Q: The target is a TriTu family immunity protein from Streptomyces: MTIFEGDHQPPNLPDALTTWFAKNDEVLRTRGITAELRHSPEDGRLKNSAWLTMEAGNRVAQITVWNSGEAELDFVDLGSGDNRPEHRDLKTEQELHALVGSILDWIVLGTNG

The starting design is a 64-residue minibinder: SLTPREEGRAIVLAMIAAFKKYGPGNPKAIAALEKIIDENKDDTSEPVKPAVDLLRAMVRKLKQ

Here is the predicted structure of the unmutated complex.
Amino acid sequence: MTIFEGDHQPPNLPDALTTWFAKNDEVLRTRGITAELRHSPEDGRLKNSAWLTMEAGNRVAQITVWNSGEAELDFVDLGSGDNRPEHRDLKTEQELHALVGSILDWIVLGTNG
Amino acid sequence: SLTPREEGRAIVLAMIAAFKKYGPGNPKAIAALEKIIDENKDDTSEPVKPAVDLLRAMVRKLKQ
């Protein structure tokens, strides 16, 4: 029998994303990336979320995370109209940071051609 | 019972399909996205709010 992350509370991904954004805001601006972080309302619900919407050039991406450990990713290229949705289950804050970094790499590649 | 991903995906996919129908430079694409935003702006379900914000970011870029 293996003890799974399901027996523990997942990391608070909305808080982790908020902390990451606060730390990286200046770097994003320097790289020409516009980003906006929003949160679900504090209305007493058990499942809270945060989402970071990022854009540069002709690319828009969004990562949505929940305190359940789930993440939803959307990659949109406005030049081609292509869209690529992805789903992740994140077990650590380090996984979240790496995932956001890869999204930013994708956005930057689209701006420089 | 659908996951949050499936509900949000349906909205995003409908929006992208409308966008692809008209093309990236067509004002009708922007109008279609704005209509979907307006129809969903008051929906309080978890997957809808991020999807609407994604559309708003897309429309903002397309209008620049």

How does it sit on the target?

A: The structures and binding effects here are all computed, not measured. Two binder helices lie across the target's strands. On helix 1, Arg5 and Arg9 meet the target's acidic Glu72 and Asp74 patch. On helix 3, Lys49, Pro50 and Asp53 surround target Trp51, while Leu54, Met58 and Leu62 cover a nonpolar patch of target Val60, Val76 and Leu78. Each variant is compared with the baseline, the best design so far.

Q: How does p.Pro50Asn in the binder change affinity for the target?

A: It probably lowers it sharply. Pro50 rests on target Trp51, with a backbone hydrogen bond to target Gln62, whereas the variant cannot be placed reliably. A polar amide may be a poor partner for that aromatic ring.

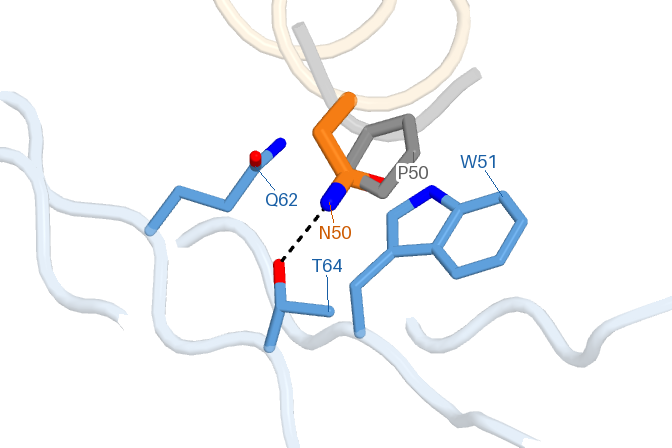
The p.Pro50Asn replacement, with the old side chain gray, the new one orange, and target Trp51, Gln62 and Thr64 blue. Each close-up shows one of several predicted models, with close polar atoms joined by dashes; the discussion ignores those that don't recur across predictions.

Q: Describe the change in predicted affinity from p.Pro50His.

A: Predicted affinity falls. His50 keeps both of proline's contacts and also reaches target Thr64 and Trp66, while binder Lys20 leaves target Gly81. Touching more of the target does not help, perhaps because the larger ring crowds the site.

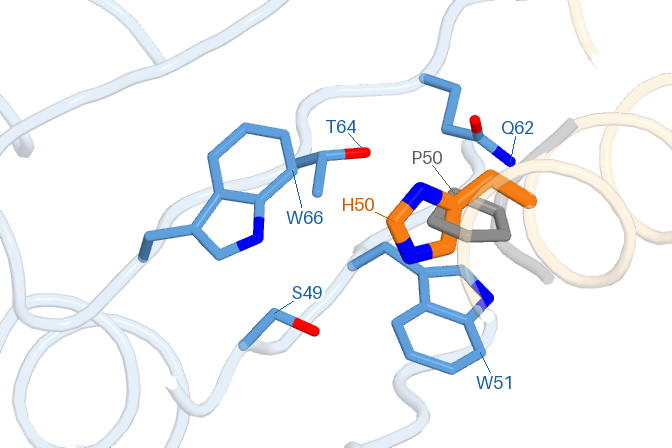
Binder p.Pro50His beside target Trp51, Gln62, Thr64 and Trp66.

Q: Is p.Arg9Gln/p.Asp53Glu/p.Arg60Leu an upgrade over the baseline for binding?

A: No, it's a large predicted downgrade, with no dependable bound structure. All three original residues form salt bridges: Arg9 with target Glu72 and Asp74, Asp53 with target Arg38, and Arg60 with target Glu55. Removing two charges and lengthening the third side chain may disrupt this pairing, but the effects cannot be separated.

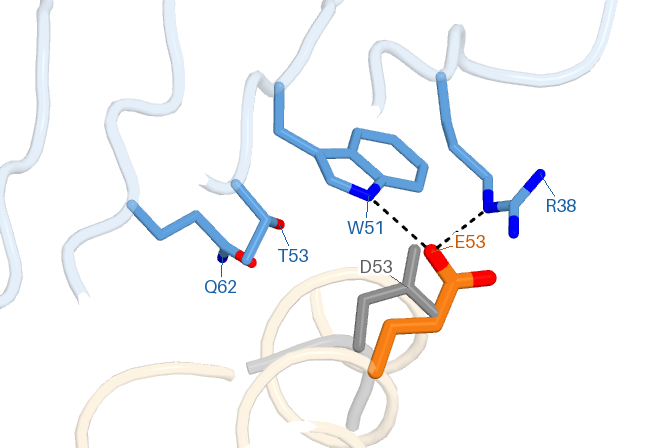
Binder p.Asp53Glu near target Arg38 and Trp51.

Q: What does p.Arg5Lys do to affinity?

A: It probably lowers it greatly. Arg5 lies against target Glu72 and His87 and forms a salt bridge with the former; with lysine, the binder's placement is uncertain. The charge is retained, so arginine's reach or flat guanidinium group may be what matters.

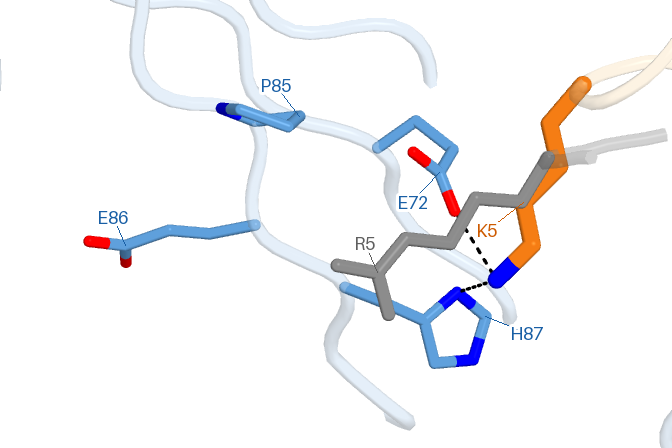
Binder p.Arg5Lys with target Glu72 and His87.

Q: How does predicted affinity respond to p.Glu46Asn/p.Pro50Asn/p.Leu54Asn?

A: It falls steeply, and no convincing complex emerges. In the baseline, Glu46 hydrogen-bonds to target Ser49 and Trp66, Pro50 meets target Trp51, and Leu54 lies on target Val60, Gln62 and Asp74. Asn50 alone is already very unfavorable, so this says little about the other two.

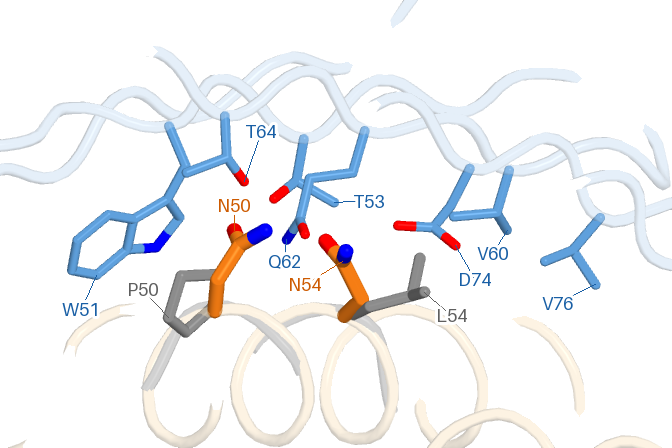
Binder p.Leu54Asn/p.Pro50Asn laid onto the baseline's pose, near target Trp51, Val60, Gln62 and Asp74.

Q: Is p.Leu62Phe an upgrade for binding?

A: No, it's a predicted downgrade. Either side chain touches target Leu78, but in the variant binder Arg60 loses its salt bridge to target Glu55, and binder Leu54 and Lys61 also lose contacts. Although binder Met58 gains target Val60, the bulkier ring may unsettle this end of helix 3.

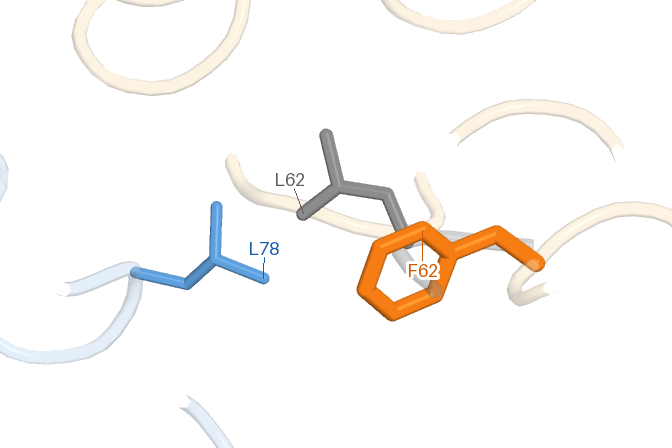
Binder p.Leu62Phe next to target Leu78.

Q: How does p.Glu46Asp change affinity?

A: It probably raises it, and this becomes the baseline. Glu46's hydrogen bonds to target Ser49 and Trp66 give way to a salt bridge between Asp46 and target Arg45. The shorter acid may fit this polar edge of the site better.

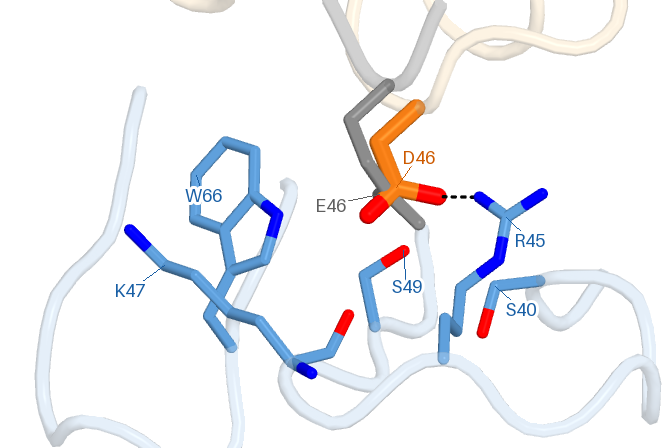
Binder p.Glu46Asp among target Ser40, Arg45, Ser49 and Trp66.

Q: Describe the predicted effect of p.Lys49His/p.Pro50Trp/p.Leu62Tyr.

A: Predicted affinity falls a long way, and the binding arrangement is unresolved. Lys49 and Pro50 originally share target Trp51, and Leu62 touches target Leu78. Aromatic rings may be too bulky here, as the earlier replacements at binder positions 50 and 62 suggest, though no single change can be blamed.

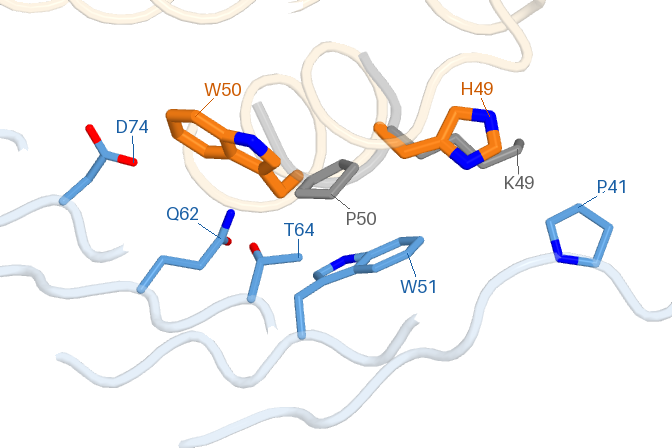
Binder p.Pro50Trp/p.Lys49His near target Pro41, Trp51 and Thr64.

Q: Does p.Pro50Ala improve on the baseline?

A: Yes, it's a large predicted upgrade, and it is carried forward with Asp46. Ala50 keeps the contact with target Trp51 and the backbone bond to target Gln62, but no longer presses on target Thr64. Binder Arg5 gains target Trp66, and binder Asp46 moves from target Arg45 to Ser40. A small, helix-friendly side chain plausibly lets helix 3 seat better.

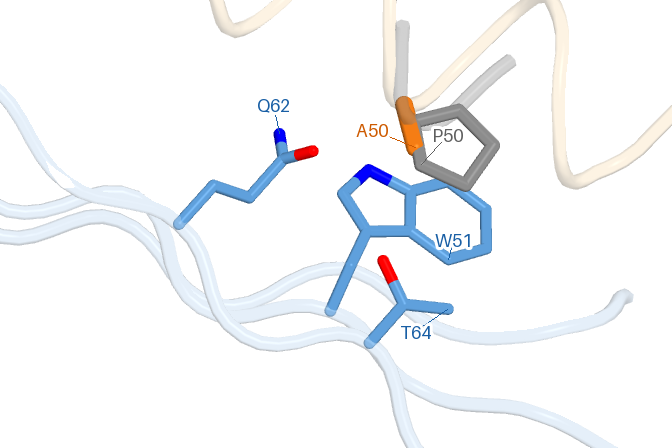
Binder p.Pro50Ala beside target Trp51, Gln62 and Thr64.

Q: How does p.Asp46Phe/p.Asp53Trp/p.Met58Phe affect affinity?

A: It probably lowers it severely, leaving no trustworthy pose. Asp46 hydrogen-bonds to target Ser40 and Ser49, Asp53 bonds to target Arg38 and Trp51, and Met58 covers target Val60, Val76 and Leu78. Large aromatics cannot reproduce the acids' bonding and may also crowd the interface, but their individual costs are unknown.

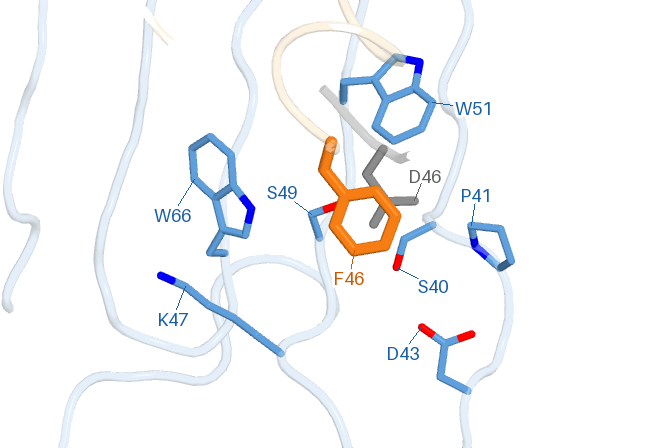
Binder p.Asp46Phe among target Ser40, Ser49 and Trp51.

Q: What happens to predicted affinity with p.Asp42Ser?

A: It holds about steady, and the baseline keeps Asp42. Neither side chain at this binder loop position makes a lasting contact with the target.

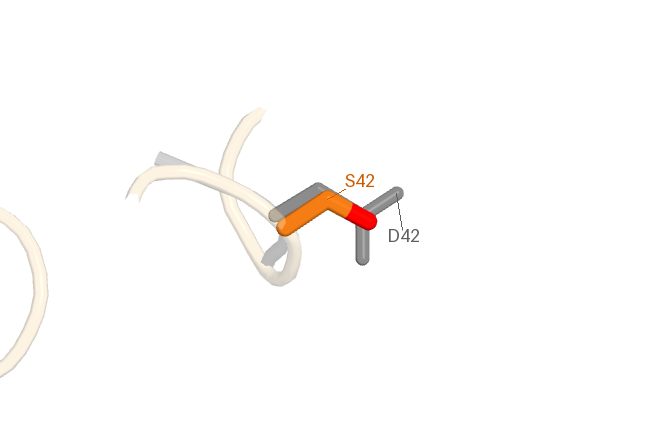
Binder p.Asp42Ser, with no target residue close enough to draw.

Q: Is p.Ala57Pro an upgrade?

A: No, it's a major predicted downgrade. Both residues only graze target Thr53, Glu55 and Val60, but binder Asp46 loses its bond to target Ser40, and binder Lys61 its packing on target Gly57. Proline lacks the backbone hydrogen that a helix needs, so it may distort helix 3.

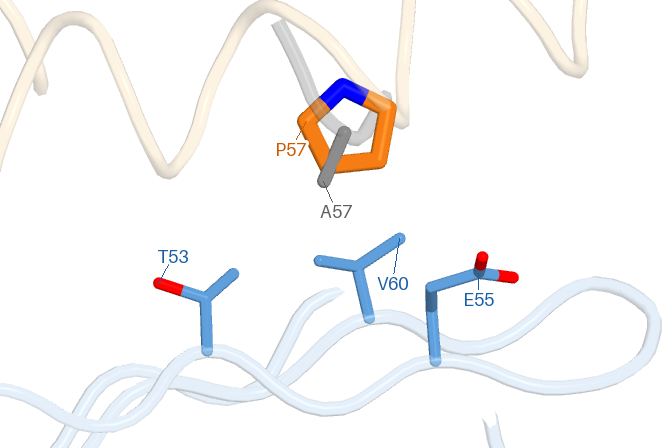
Binder p.Ala57Pro facing target Thr53, Glu55 and Val60.

Q: How does p.Arg5Thr/p.Ala51Leu/p.Ala57Leu change affinity?

A: It probably lowers it. Leu57 sits more fully on target Glu55 and Val60 than alanine does, and Leu51 still only brushes the surface. Thr5 gives up arginine's salt bridges to target Glu70 and Glu72 and its contact with target Trp66, while binder Arg9 loses target Asp74. The lost charge pairs may outweigh the added packing.

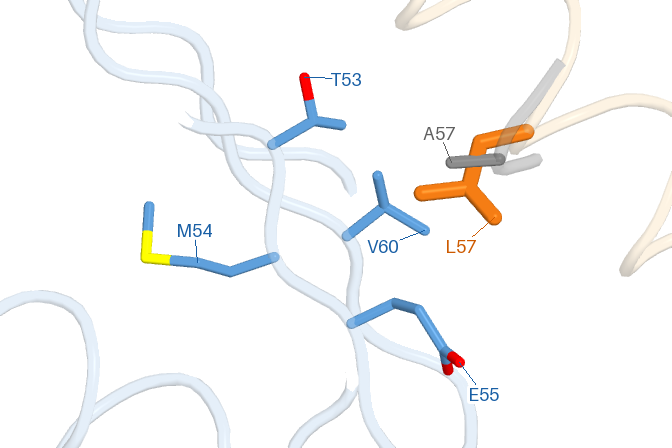
Binder p.Ala57Leu with target Thr53, Glu55 and Val60.

Q: Describe the change in predicted affinity from p.Arg9Gln alone.

A: Predicted affinity falls. Arg9 forms a salt bridge with target Asp74, whereas the shorter, neutral Gln9 scarcely reaches target Glu72. This acidic patch appears to favor a long, positive partner.

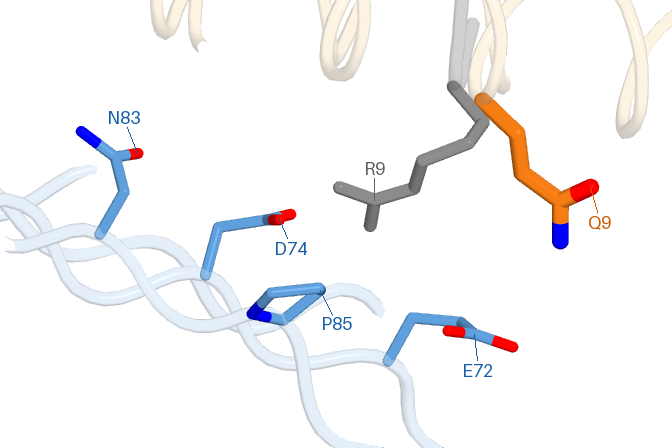
Binder p.Arg9Gln near target Glu72 and Asp74.

Q: Is p.Pro24Gln an upgrade over the baseline?

A: No, it's expected to be a downgrade. Pro24, in a binder loop, skims target Leu78 through Gly81, and Gln24 skims only Leu78 and Gly79. Such light contacts don't explain the result; proline may help hold the loop's shape.

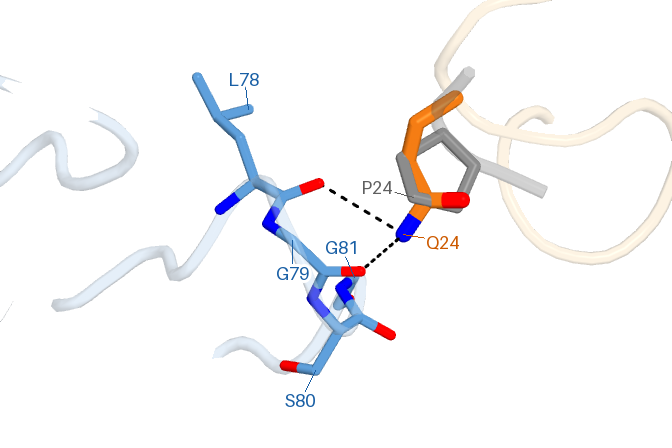
Binder p.Pro24Gln alongside target Leu78, Gly79, Ser80 and Gly81.

Q: What does p.Met15Phe do to affinity?

A: It probably lowers it. Met15, on helix 1, lightly touches target Val76 and Asn83. Phe15 makes no consistent target contact, and binder Met58 loses target Val60, so the rigid ring may disturb how the binder's helices fit together.

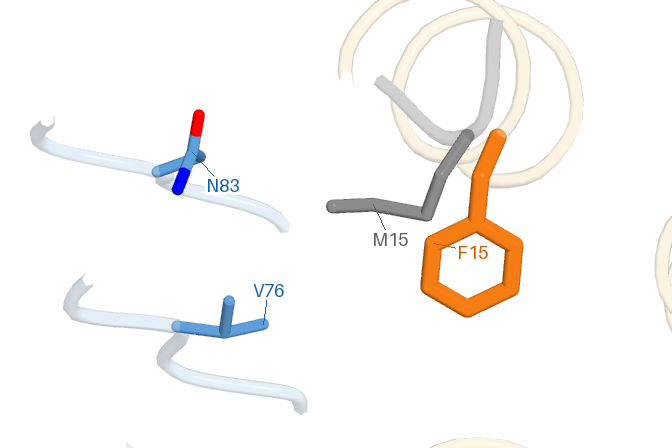
Binder p.Met15Phe near target Val76 and Asn83.

Q: How does predicted affinity respond to p.Lys61Gly?

A: It holds roughly steady, and Lys61 stays. Lysine has a salt bridge to target Glu55, a hydrogen bond to the backbone of target Gly57, and packing on target Ala56 and Leu78; glycine hardly touches the target. Those contacts may be worth little, or a new salt bridge from binder Arg9 to target Glu72 may compensate.

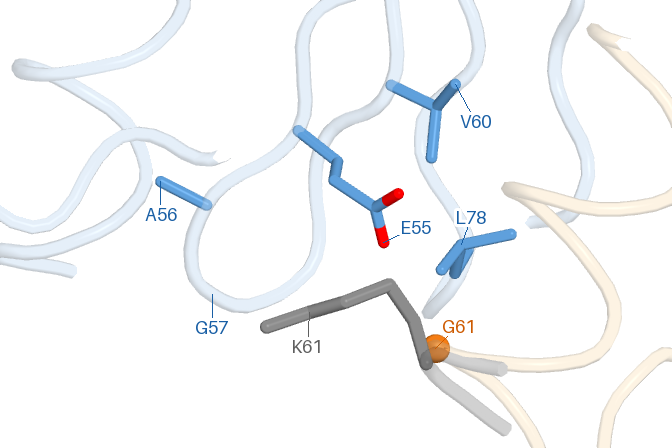
Binder p.Lys61Gly with target Glu55, Gly57 and Leu78.

Q: Is p.Lys49Phe an upgrade for binding?

A: No, it's a large predicted downgrade. Phe49 keeps target Trp51, adds target Pro41 and removes a positive charge near target Arg38, so the local contacts don't explain it. The cost may lie elsewhere, as binder Arg5 loses target Trp66 and binder Asp46 trades target Ser40 for other contacts.

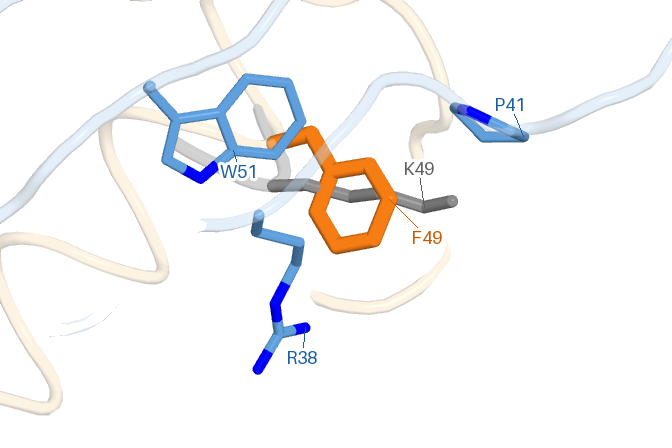
Binder p.Lys49Phe among target Arg38, Pro41 and Trp51.

Q: How does p.Phe19Leu/p.Asp43Lys/p.Lys61Arg change affinity?

A: It probably raises it, and all three are kept. Leu19 retains phenylalanine's contacts with target Leu78 and Gly81, loop position 43 still has no stable target contact, and Arg61 repeats lysine's interactions. Binder Ile16 gains target Val76, and binder Lys20 gains target Gly81. Helix 1 may settle closer, but no one replacement can take the credit.

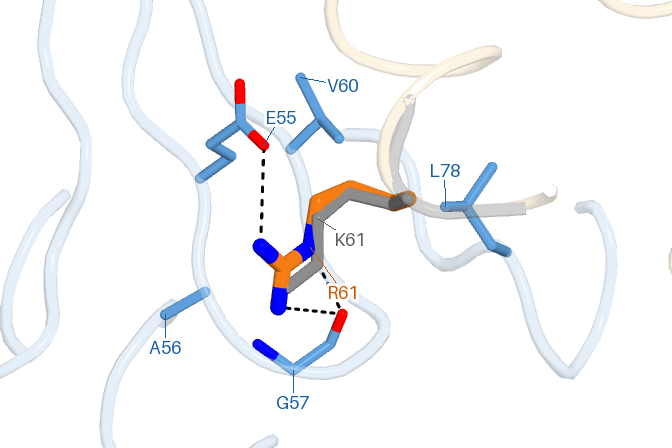
Binder p.Lys61Arg beside target Glu55, Ala56, Gly57 and Leu78.

Q: Which design ranks best overall?

A: The one carrying p.Phe19Leu/p.Asp43Lys/p.Glu46Asp/p.Pro50Ala/p.Lys61Arg. Its interface is modelled with confidence, and its predicted binding is far better than the starting design's.

Its sequence is: SLTPREEGRAIVLAMIAALKKYGPGNPKAIAALEKIIDENKDKTSDPVKAAVDLLRAMVRRLKQ

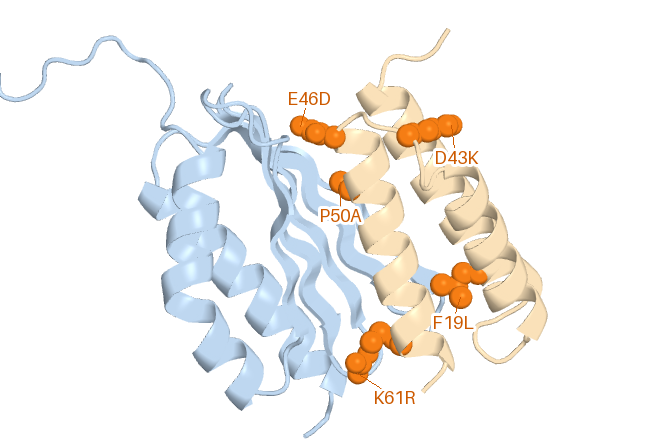
The whole final complex, with the target pale blue, the binder pale orange, and side chains that differ from the start as orange spheres.

Q: What does this target want from a binder?

A: The predictions favor a close fit around target Trp51, with a small alanine at binder position 50 and lysine over phenylalanine at 49. Beside these, they favor a short acid at binder position 46, facing target Ser40 and Ser49. On helix 1, they favor arginines at 5 and 9 against target Glu70, Glu72 and Asp74.

The best model also pairs binder Asp53 with target Arg38 and Trp51, and binder Arg60 with target Glu55. Nonpolar binder residues Ile16, Leu19, Leu54, Met58 and Leu62 cover target Val60, Val76 and Leu78. Of these binder positions, only 62 is varied alone, so the needs of the others are less certain. Binder position 42 tolerates serine, and 61 tolerates glycine despite the contacts it gives up.

The predictions disfavor polar or bulky residues at binder position 50, proline at 57 within helix 3, glutamine in place of Pro24, and phenylalanine at 15, 49 or 62, even where the new side chain touches more of the target.